# Mutating an antibody Fv against an SRPBCC family protein

The target was an SRPBCC family protein from Roseobacteraceae. Its binding site consisted mostly of loops, with neighboring strands and part of a helix.

Target sequence: MTKTSASVSFATHIDAPLDAVRAAVHDPAWSNWIPFLKSDTCHGDTAGSARVCVMAHPDPQLDGYELRETIVENDRDTGRFGYAIKNPPFPVENLGGVVTTEQTDNGVLAIWTAHFDADPAVLEEIRPMMVQSYHAAFQGLESHANKA

Starting antibody Fv: VH: DVQLQESGPSLVKPSQTLSLTCSVTGDSILLYYRSWIRKFPGNRLEYMGYVASEDSTEYNPSLKSRISITRDTSKNQYYLDLNSVTTEDTATYYCANKAGLYWGQGTLVTVSA VL: DIVLTQSPATLSVTPGNSVSLSCRASQSVESSVHWYQQKSHESPRLLIKYGSRRVSGIPSRFRGRGRGTRFRLSINSVETEDFGMYFCQQSFEDPPTFGGGTKLEIK

Predicted complex (target, then binder):
Amino acid sequence: MTKTSASVSFATHIDAPLDAVRAAVHDPAWSNWIPFLKSDTCHGDTAGSARVCVMAHPDPQLDGYELRETIVENDRDTGRFGYAIKNPPFPVENLGGVVTTEQTDNGVLAIWTAHFDADPAVLEEIRPMMVQSYHAAFQGLESHANKA
Amino acid sequence: DVQLQESGPSLVKPSQTLSLTCSVTGDSILLYYRSWIRKFPGNRLEYMGYVASEDSTEYNPSLKSRISITRDTSKNQYYLDLNSVTTEDTATYYCANKAGLYWGQGTLVTVSA
Amino acid sequence: DIVLTQSPATLSVTPGNSVSLSCRASQSVESSVHWYQQKSHESPRLLIKYGSRRVSGIPSRFRGRGRGTRFRLSINSVETEDFGMYFCQQSFEDPPTFGGGTKLEIK
Repeated sequence: MTKTSASVSFATHIDAPLDAVRAAVHDPAWSNWIPFLKSDTCHGDTAGSARVCVMAHPDPQLDGYELRETIVENDRDTGRFGYAIKNPPFPVENLGGVVTTEQTDNGVLAIWTAHFDADPAVLEEIRPMMVQSYHAAFQGLESHANKA
Repeated sequence: DVQLQESGPSLVKPSQTLSLTCSVTGDSILLYYRSWIRKFPGNRLEYMGYVASEDSTEYNPSLKSRISITRDTSKNQYYLDLNSVTTEDTATYYCANKAGLYWGQGTLVTVSA
Repeated sequence: DIVLTQSPATLSVTPGNSVSLSCRASQSVESSVHWYQQKSHESPRLLIKYGSRRVSGIPSRFRGRGRGTRFRLSINSVETEDFGMYFCQQSFEDPPTFGGGTKLEIK
């Protein structure tokens, strides 16, 4: 057995009002603020609802890839949004993630954590790509939340 | 530029093992699923299977007892072995990425006594 | 396995006319159908992914539509370079499967 449990996290403080940040995060249409999503189709906004996200990526093998997701949790009061991906584009299993937001003295603390099972070599290759993606997403979130 | 190229014998005798190599340049085979697909006379395509790691393979059930797809990431190559071939295995064999964006040029393998 | 049924098997057309090719799945595949063109002595070429998403560099005369079990590929104003085989393929469930193909030929 070569796959082991792994997680990847990225955290940053977002300089924007909590309510605006949470309005964006808890609306499943994340293509509104994530620069690496071309579009999404959401079939509800509660646990069990389906979401399809279309990637935008410089690698043609990932560009236009349709991520089929299930919303696992969407709790604006606690600032938690969780999802699971049925068809990951990499050889990983049980891929999902959670985004949390919390007001602090330094702004809104946003944390994106992905969890999955992967071969260690695969993990080491995708970890920096995932961190860079989450960093870019939270930059888009900050920009989006300040225009609202 | 991503390029895929099949290599191997063009003629195999019945009951032997058909062995092909896909050499990939311009892309690492570590992250993406790598496939073998064949086209029979009469233009029927069959997805034979794919590999991403030793534990991440999927084979067409019709071939599962005879097929093995493996890889060597240090050479950036992946391989098809099809055991116990018959004349019904005569086809053009393609390597491709699973997304279907990049294909090799194909190699005709004839199974004949 | 998910069976994809393409029709018609052969479609004869004069260049300049428009055509529509059909692909039906034995069960819902949501949007996970992809269309390939294969000309004589060439490798398959991906035209449309996920039912309707044209691959970069594919001419706008190629249009895909459909969801669930019914999919179509349209070619508006067929050009002489368009003749060849067309295949649909599903990626909803492993193993991926192909349709039997439609031959587009000059009338």

The site included target Asp59 to Arg68, the loop from Pro88 to Glu93, a helical face from Ala121 to Met129, and the N-terminus. Residues are numbered sequentially along each chain, not by an antibody scheme.

All structures and binding changes here were computed, not measured. Each variant was made from and compared with the baseline, the best design up to that point, and only improvements were carried forward.

## Heavy-chain Tyr33 to Leu

The Tyr33 to Leu substitution reduced predicted affinity. The tyrosine had rested against target Phe90 and Pro91, whereas the variant could not be placed reliably. Aromatic rings pair well with phenylalanine and proline, so leucine may have been a poorer match.

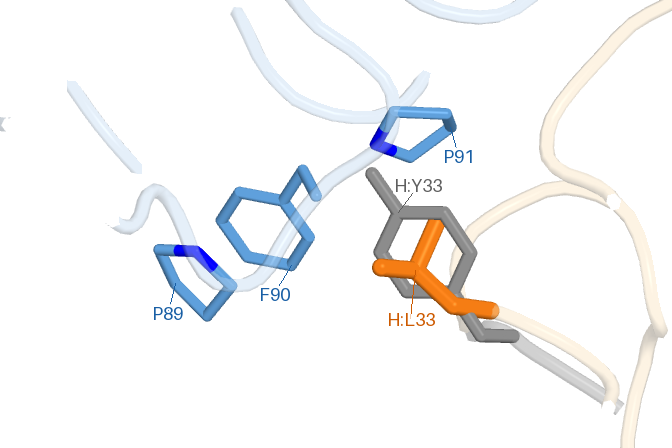
Heavy-chain Tyr33 to Leu near target Phe90 and Pro91, with the old side chain gray, the new one orange and target residues blue. In every panel, a dashed line is a polar contact in that particular model; a bond that most other predictions lack is treated as absent in the text.

## Heavy-chain Tyr102 to Asp

The modelled grip of the Tyr102 to Asp variant loosened. Tyrosine had lain against target Gln61, and no dependable pose emerged with aspartate. A short, charged side chain probably could not replace the ring's broad surface.

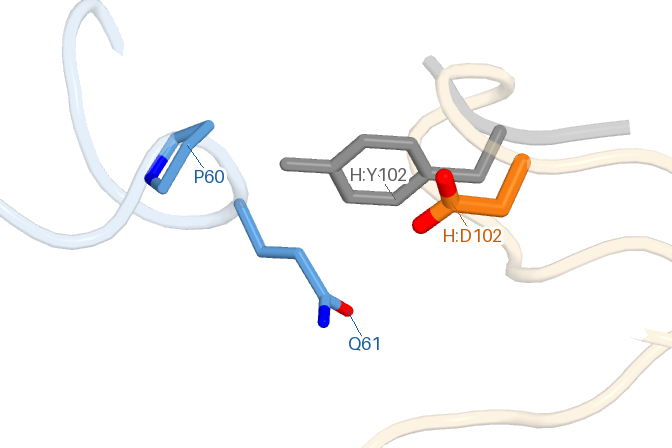
Heavy-chain Tyr102 to Asp beside target Pro60 and Gln61.

## Heavy-chain Leu30 to Thr

Changing Leu30 to Thr lowered computed affinity. Leucine had covered Ala121, Val122 and Glu125 on the target helix. The variant's position was uncertain, but threonine plausibly offered too little nonpolar surface for this patch.

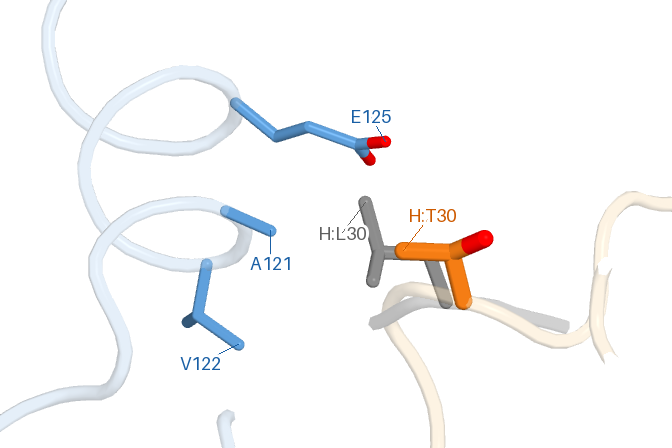
Heavy-chain Leu30 to Thr beside target Ala121, Val122 and Glu125.

## Heavy-chain Asn97 to Asp and light-chain Ser31 to Gly

These substitutions reduced predicted affinity. Asn97 had hydrogen-bonded to target Gln61, and Ser31 to target Glu66. Both mutations removed side-chain hydrogen-bond donors, though with paired changes and no trustworthy pose, neither could be blamed alone.

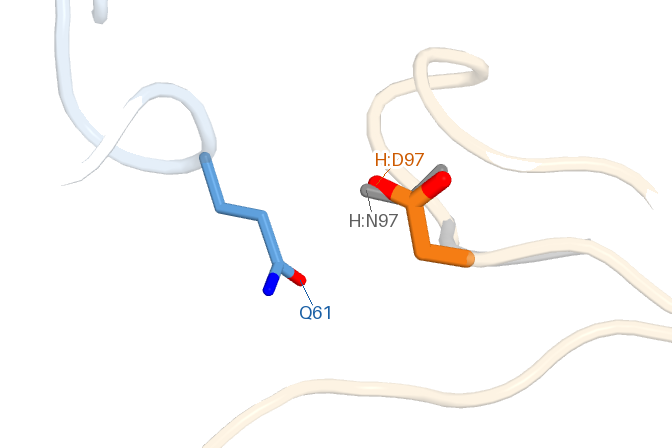
Heavy-chain Asn97 to Asp beside target Gln61.

## Light-chain Arg53 to Gln

The predicted grip of the Arg53 to Gln variant tightened greatly. In CDR-L2, arginine had touched target Val54 and formed a salt bridge with Glu66. Glutamine instead hydrogen-bonded to Glu66 and settled against target Gly64, bonding to its backbone too.

Glycine leaves its backbone accessible, and a compact amide able to donate and accept hydrogen bonds may have fitted there better than a long, charged group. This variant became the baseline.

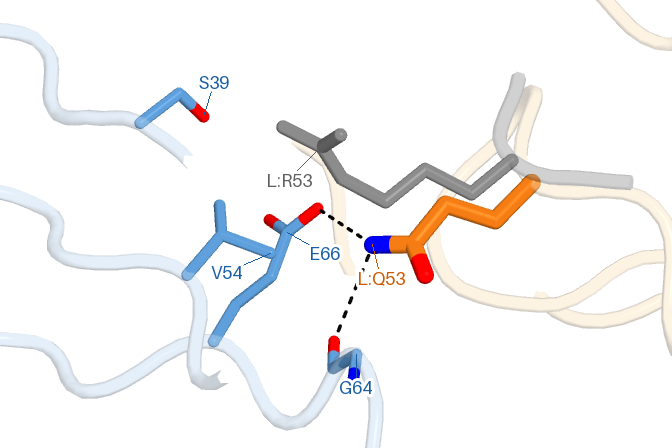
Light-chain Arg53 to Gln among target Val54, Gly64 and Glu66.

## Light-chain Ser31 to Asn and Tyr50 to Met

This pair sharply lowered computed affinity. Both original residues had engaged target Glu66, serine through a hydrogen bond and tyrosine through packing. Disturbing that arrangement was a possible cause, but the variant's placement was too uncertain to tell.

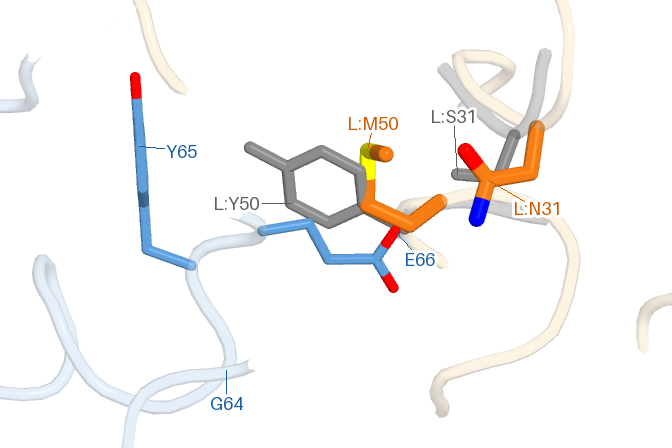
Light-chain Ser31 to Asn and Tyr50 to Met, laid onto the baseline pose near target Gly64, Tyr65 and Glu66.

## Heavy-chain Leu31 to Arg and light-chain Phe92 to Trp

Together these substitutions enhanced predicted affinity. Leu31 had contacted target Phe90, Val122, Glu125 and Ile126; arginine lay along Glu125 and Met129 and formed a salt bridge with the glutamate. Light-chain Trp92 preserved the packing against target Arg68 and added a hydrogen bond from its own backbone.

Nearby, heavy-chain Tyr33 gained a hydrogen bond to the backbone of target Phe90. Charge pairing and the new bonds may all have contributed, and both mutations entered the baseline.

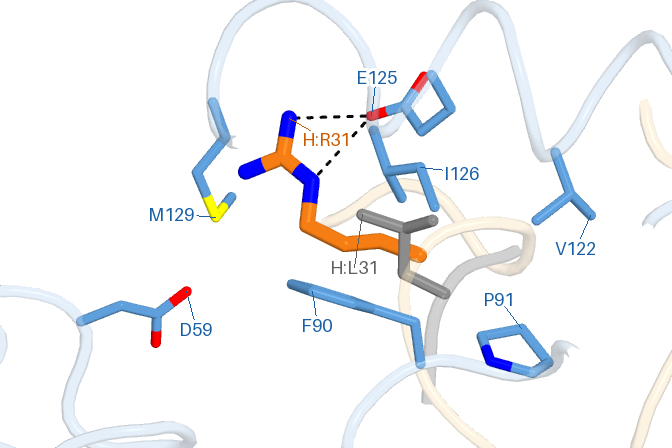
Heavy-chain Leu31 to Arg near target Phe90, Glu125, Ile126 and Met129.

## Heavy-chain Tyr33 to Trp, Glu58 to Tyr and Leu101 to Val

The modelled grip of this triple variant tightened. Trp33 retained tyrosine's contacts with target Phe90 and Pro91, including the backbone hydrogen bond, and Val101 stayed against target Pro60 and Gln61. Position 58 made no consistent contact before or after.

Elsewhere, heavy-chain Asp55 engaged target Thr2 and Lys3, while heavy-chain Asp27 lost its bond to target Gln61. The larger ring may have shifted the fit, but no single mutation could be credited. All three joined the baseline.

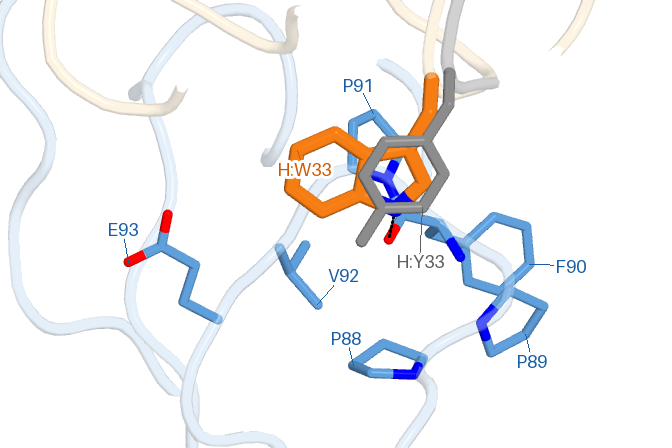
Heavy-chain Tyr33 to Trp beside the target loop from Pro88 to Glu93.

## Heavy-chain Ser28 to Thr, Leu30 to Trp and Ser53 to Arg

These changes greatly lowered expected affinity. Each position kept its target neighbors: Thr28 grazed Glu125, Trp30 covered the helix, and Arg53 met Asp119. However, heavy-chain Trp33 and Asp55 lost their hydrogen bonds to the target backbone, suggesting that added bulk had displaced other parts of the interface.

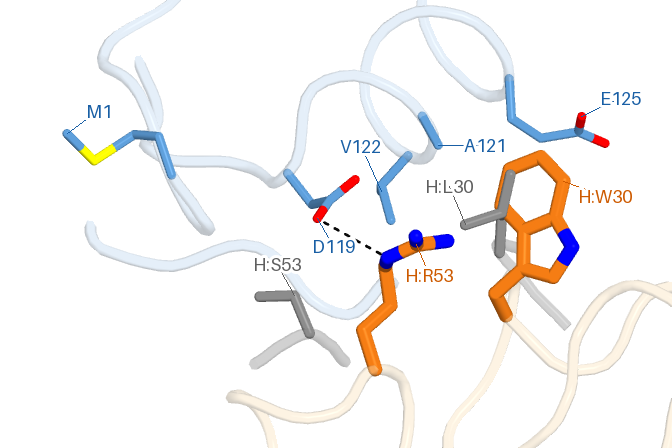
Heavy-chain Leu30 to Trp and Ser53 to Arg near target Asp119, Ala121, Val122 and Glu125.

## Heavy-chain Leu30 to Thr and Trp33 to Pro

These substitutions reduced predicted affinity by a wide margin. Thr30 only skimmed the helix that leucine had covered. Pro33 brushed target Pro89 and Pro91, without tryptophan's packing or hydrogen bond at target Phe90. New hydrogen bonds elsewhere apparently could not compensate for shrinking both side chains.

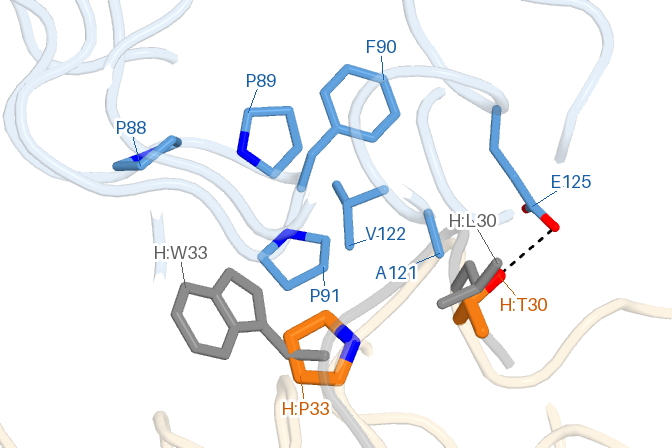
Heavy-chain Leu30 to Thr and Trp33 to Pro near target Phe90, Pro91, Val122 and Glu125.

## Heavy-chain Arg31 to Lys and Val101 to Pro

This variant's computed grip neither tightened nor loosened appreciably. Lys31 traded arginine's salt bridge with target Glu125 for one with Asp59, while still touching Glu125. Pro101 kept contact with target Pro60 but lost Gln61. Either acidic partner seemed able to serve a positive side chain, and the baseline stood.

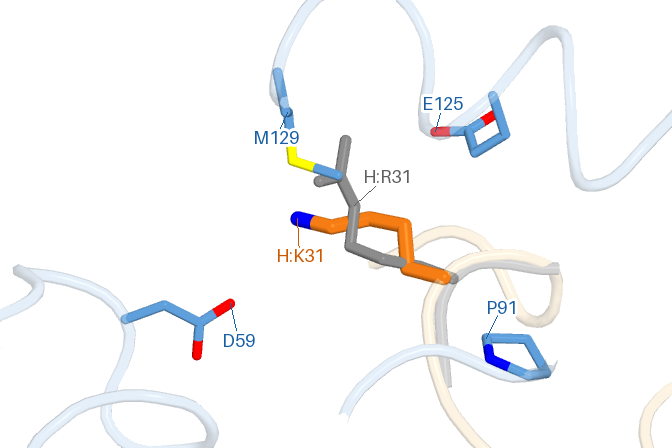
Heavy-chain Arg31 to Lys near target Asp59 and Glu125.

## Heavy-chain Trp33 to Ile

Changing Trp33 to Ile lowered predicted affinity. Isoleucine still leaned on target Phe90 and Pro91, but the hydrogen bond to the Phe90 backbone disappeared. Together with the earlier leucine result, this suggested that hydrophobicity alone was insufficient here.

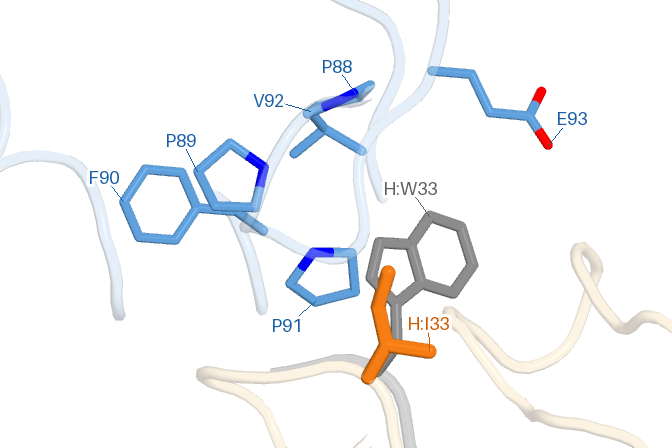
Heavy-chain Trp33 to Ile beside target Phe90 and Pro91.

## Light-chain Lys49 to Arg

The Lys49 to Arg substitution was roughly neutral for predicted affinity. This framework lysine had hydrogen-bonded to the backbone of target Pro60 and Asp63. Arginine kept those bonds, added another to the Gln61 backbone and touched Gly64. The extra contacts brought no clear benefit, so lysine stayed.

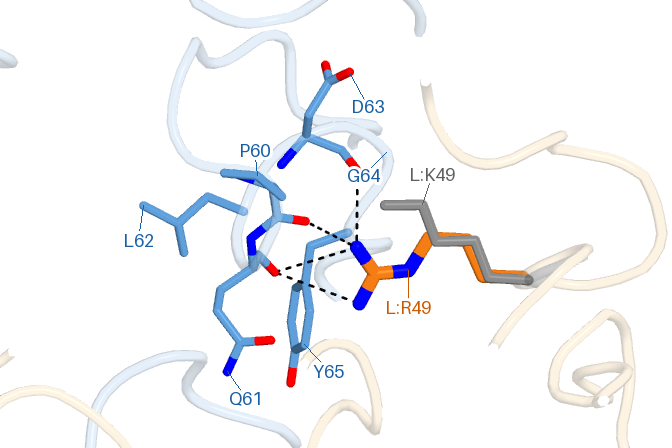
Light-chain Lys49 to Arg beside target Pro60 through Tyr65.

## Heavy-chain Trp33 to Tyr and light-chain Gln53 to Arg

The modelled grip loosened with these two reversions. Tyr33 maintained the loop contacts and added a bond to the backbone of target Val92. Arg53 recovered its salt bridge with target Glu66 but lacked glutamine's bond to the Gly64 backbone, and heavy-chain Asp55 let go of target Lys3. The earlier single mutation made Arg53 the likelier cause, although Tyr33 may have contributed.

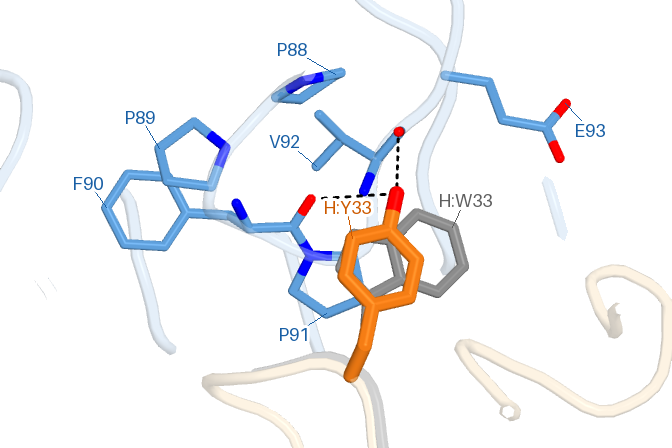
Heavy-chain Trp33 to Tyr beside target Phe90, Pro91 and Val92.

## Heavy-chain Leu30 to Ser and Asp55 to Glu, with light-chain Gln53 to Arg

This combination steeply lowered computed affinity. Ser30 scarcely reached the helix, Glu55 retained target Thr2 but lost Lys3, and Arg53 again lacked the bond to the target Gly64 backbone. Heavy-chain Trp33 and light-chain Trp92 also lost hydrogen bonds, so the cost was probably spread across several patches.

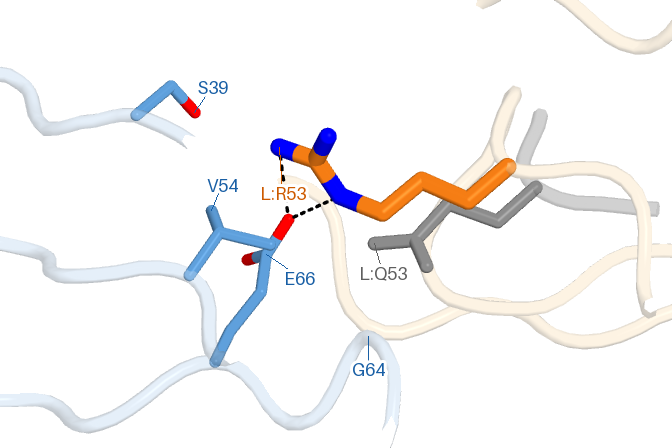
Light-chain Gln53 to Arg among target Val54, Gly64 and Glu66.

## Heavy-chain Arg31 to Tyr

The Arg31 to Tyr substitution greatly reduced predicted affinity. Tyrosine nestled against target Glu125, Ile126 and Met129 and bonded to the Glu125 backbone, but the salt bridge was gone. Heavy-chain Trp33 also lost its bond to target Phe90. Since the lysine-containing variant had held level, positive charge appeared more useful here than extra packing.

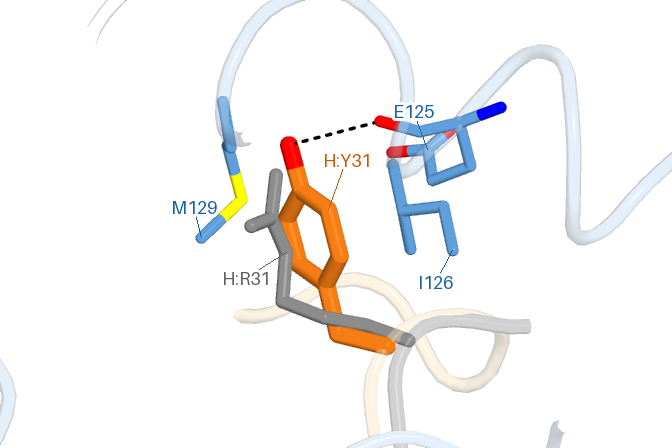
Heavy-chain Arg31 to Tyr beside target Glu125, Ile126 and Met129.

## Light-chain Pro96 to Leu

The predicted grip of the Pro96 to Leu variant stayed about the same. Neither residue made lasting contact with the target from this CDR-L3 position, which probably explained the tolerance. The mutation was not kept.

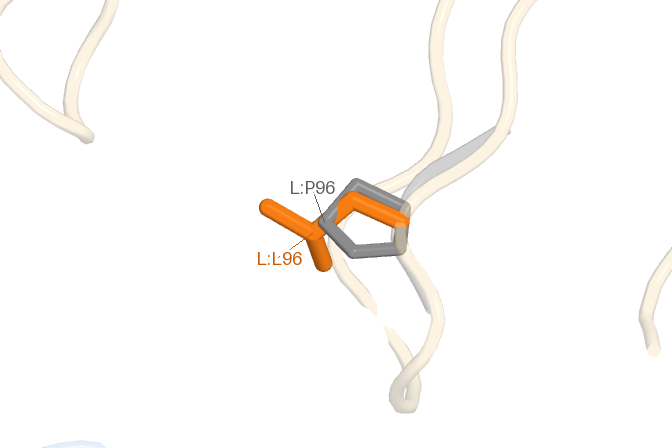
Light-chain Pro96 to Leu, with no target residue close enough to draw.

## The final design and what the predictions favored

The best design combined heavy-chain Leu31 to Arg, Tyr33 to Trp, Glu58 to Tyr and Leu101 to Val with light-chain Arg53 to Gln and Phe92 to Trp. Its interface was modelled with confidence, and its predicted binding was far better than the starting design's.

Final sequence: VH: DVQLQESGPSLVKPSQTLSLTCSVTGDSILRYWRSWIRKFPGNRLEYMGYVASEDSTYYNPSLKSRISITRDTSKNQYYLDLNSVTTEDTATYYCANKAGVYWGQGTLVTVSA VL: DIVLTQSPATLSVTPGNSVSLSCRASQSVESSVHWYQQKSHESPRLLIKYGSQRVSGIPSRFRGRGRGTRFRLSINSVETEDFGMYFCQQSWEDPPTFGGGTKLEIK

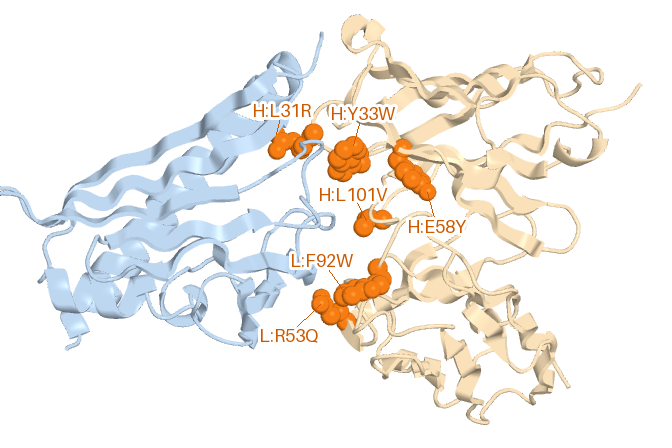
The final complex, with the target pale blue, the binder pale orange and side chains that differ from the start as orange spheres.

On the heavy chain, the predictions favored a medium-sized hydrophobe at position 30 against the target helix, a positive side chain at 31 near target Glu125 and Asp59, and a hydrogen-bonding aromatic at 33 against target Phe90 and Pro91. They also preferred tyrosine to aspartate at heavy-chain 102, beside target Gln61.

On the light chain, the clearest preference was glutamine at 53, linking the target's Gly64 backbone and Glu66. Support for light-chain Ser31, Tyr50 and Trp92 came only from combined mutations.

The predictions argued against small polar residues at heavy-chain 30, added bulk at heavy-chain 30 and 53 together, loss of charge at heavy-chain 31, nonaromatic residues at heavy-chain 33, and arginine at light-chain 53. Overall, they favored side chains that fitted their own patch while leaving hydrogen bonds to the target backbone intact.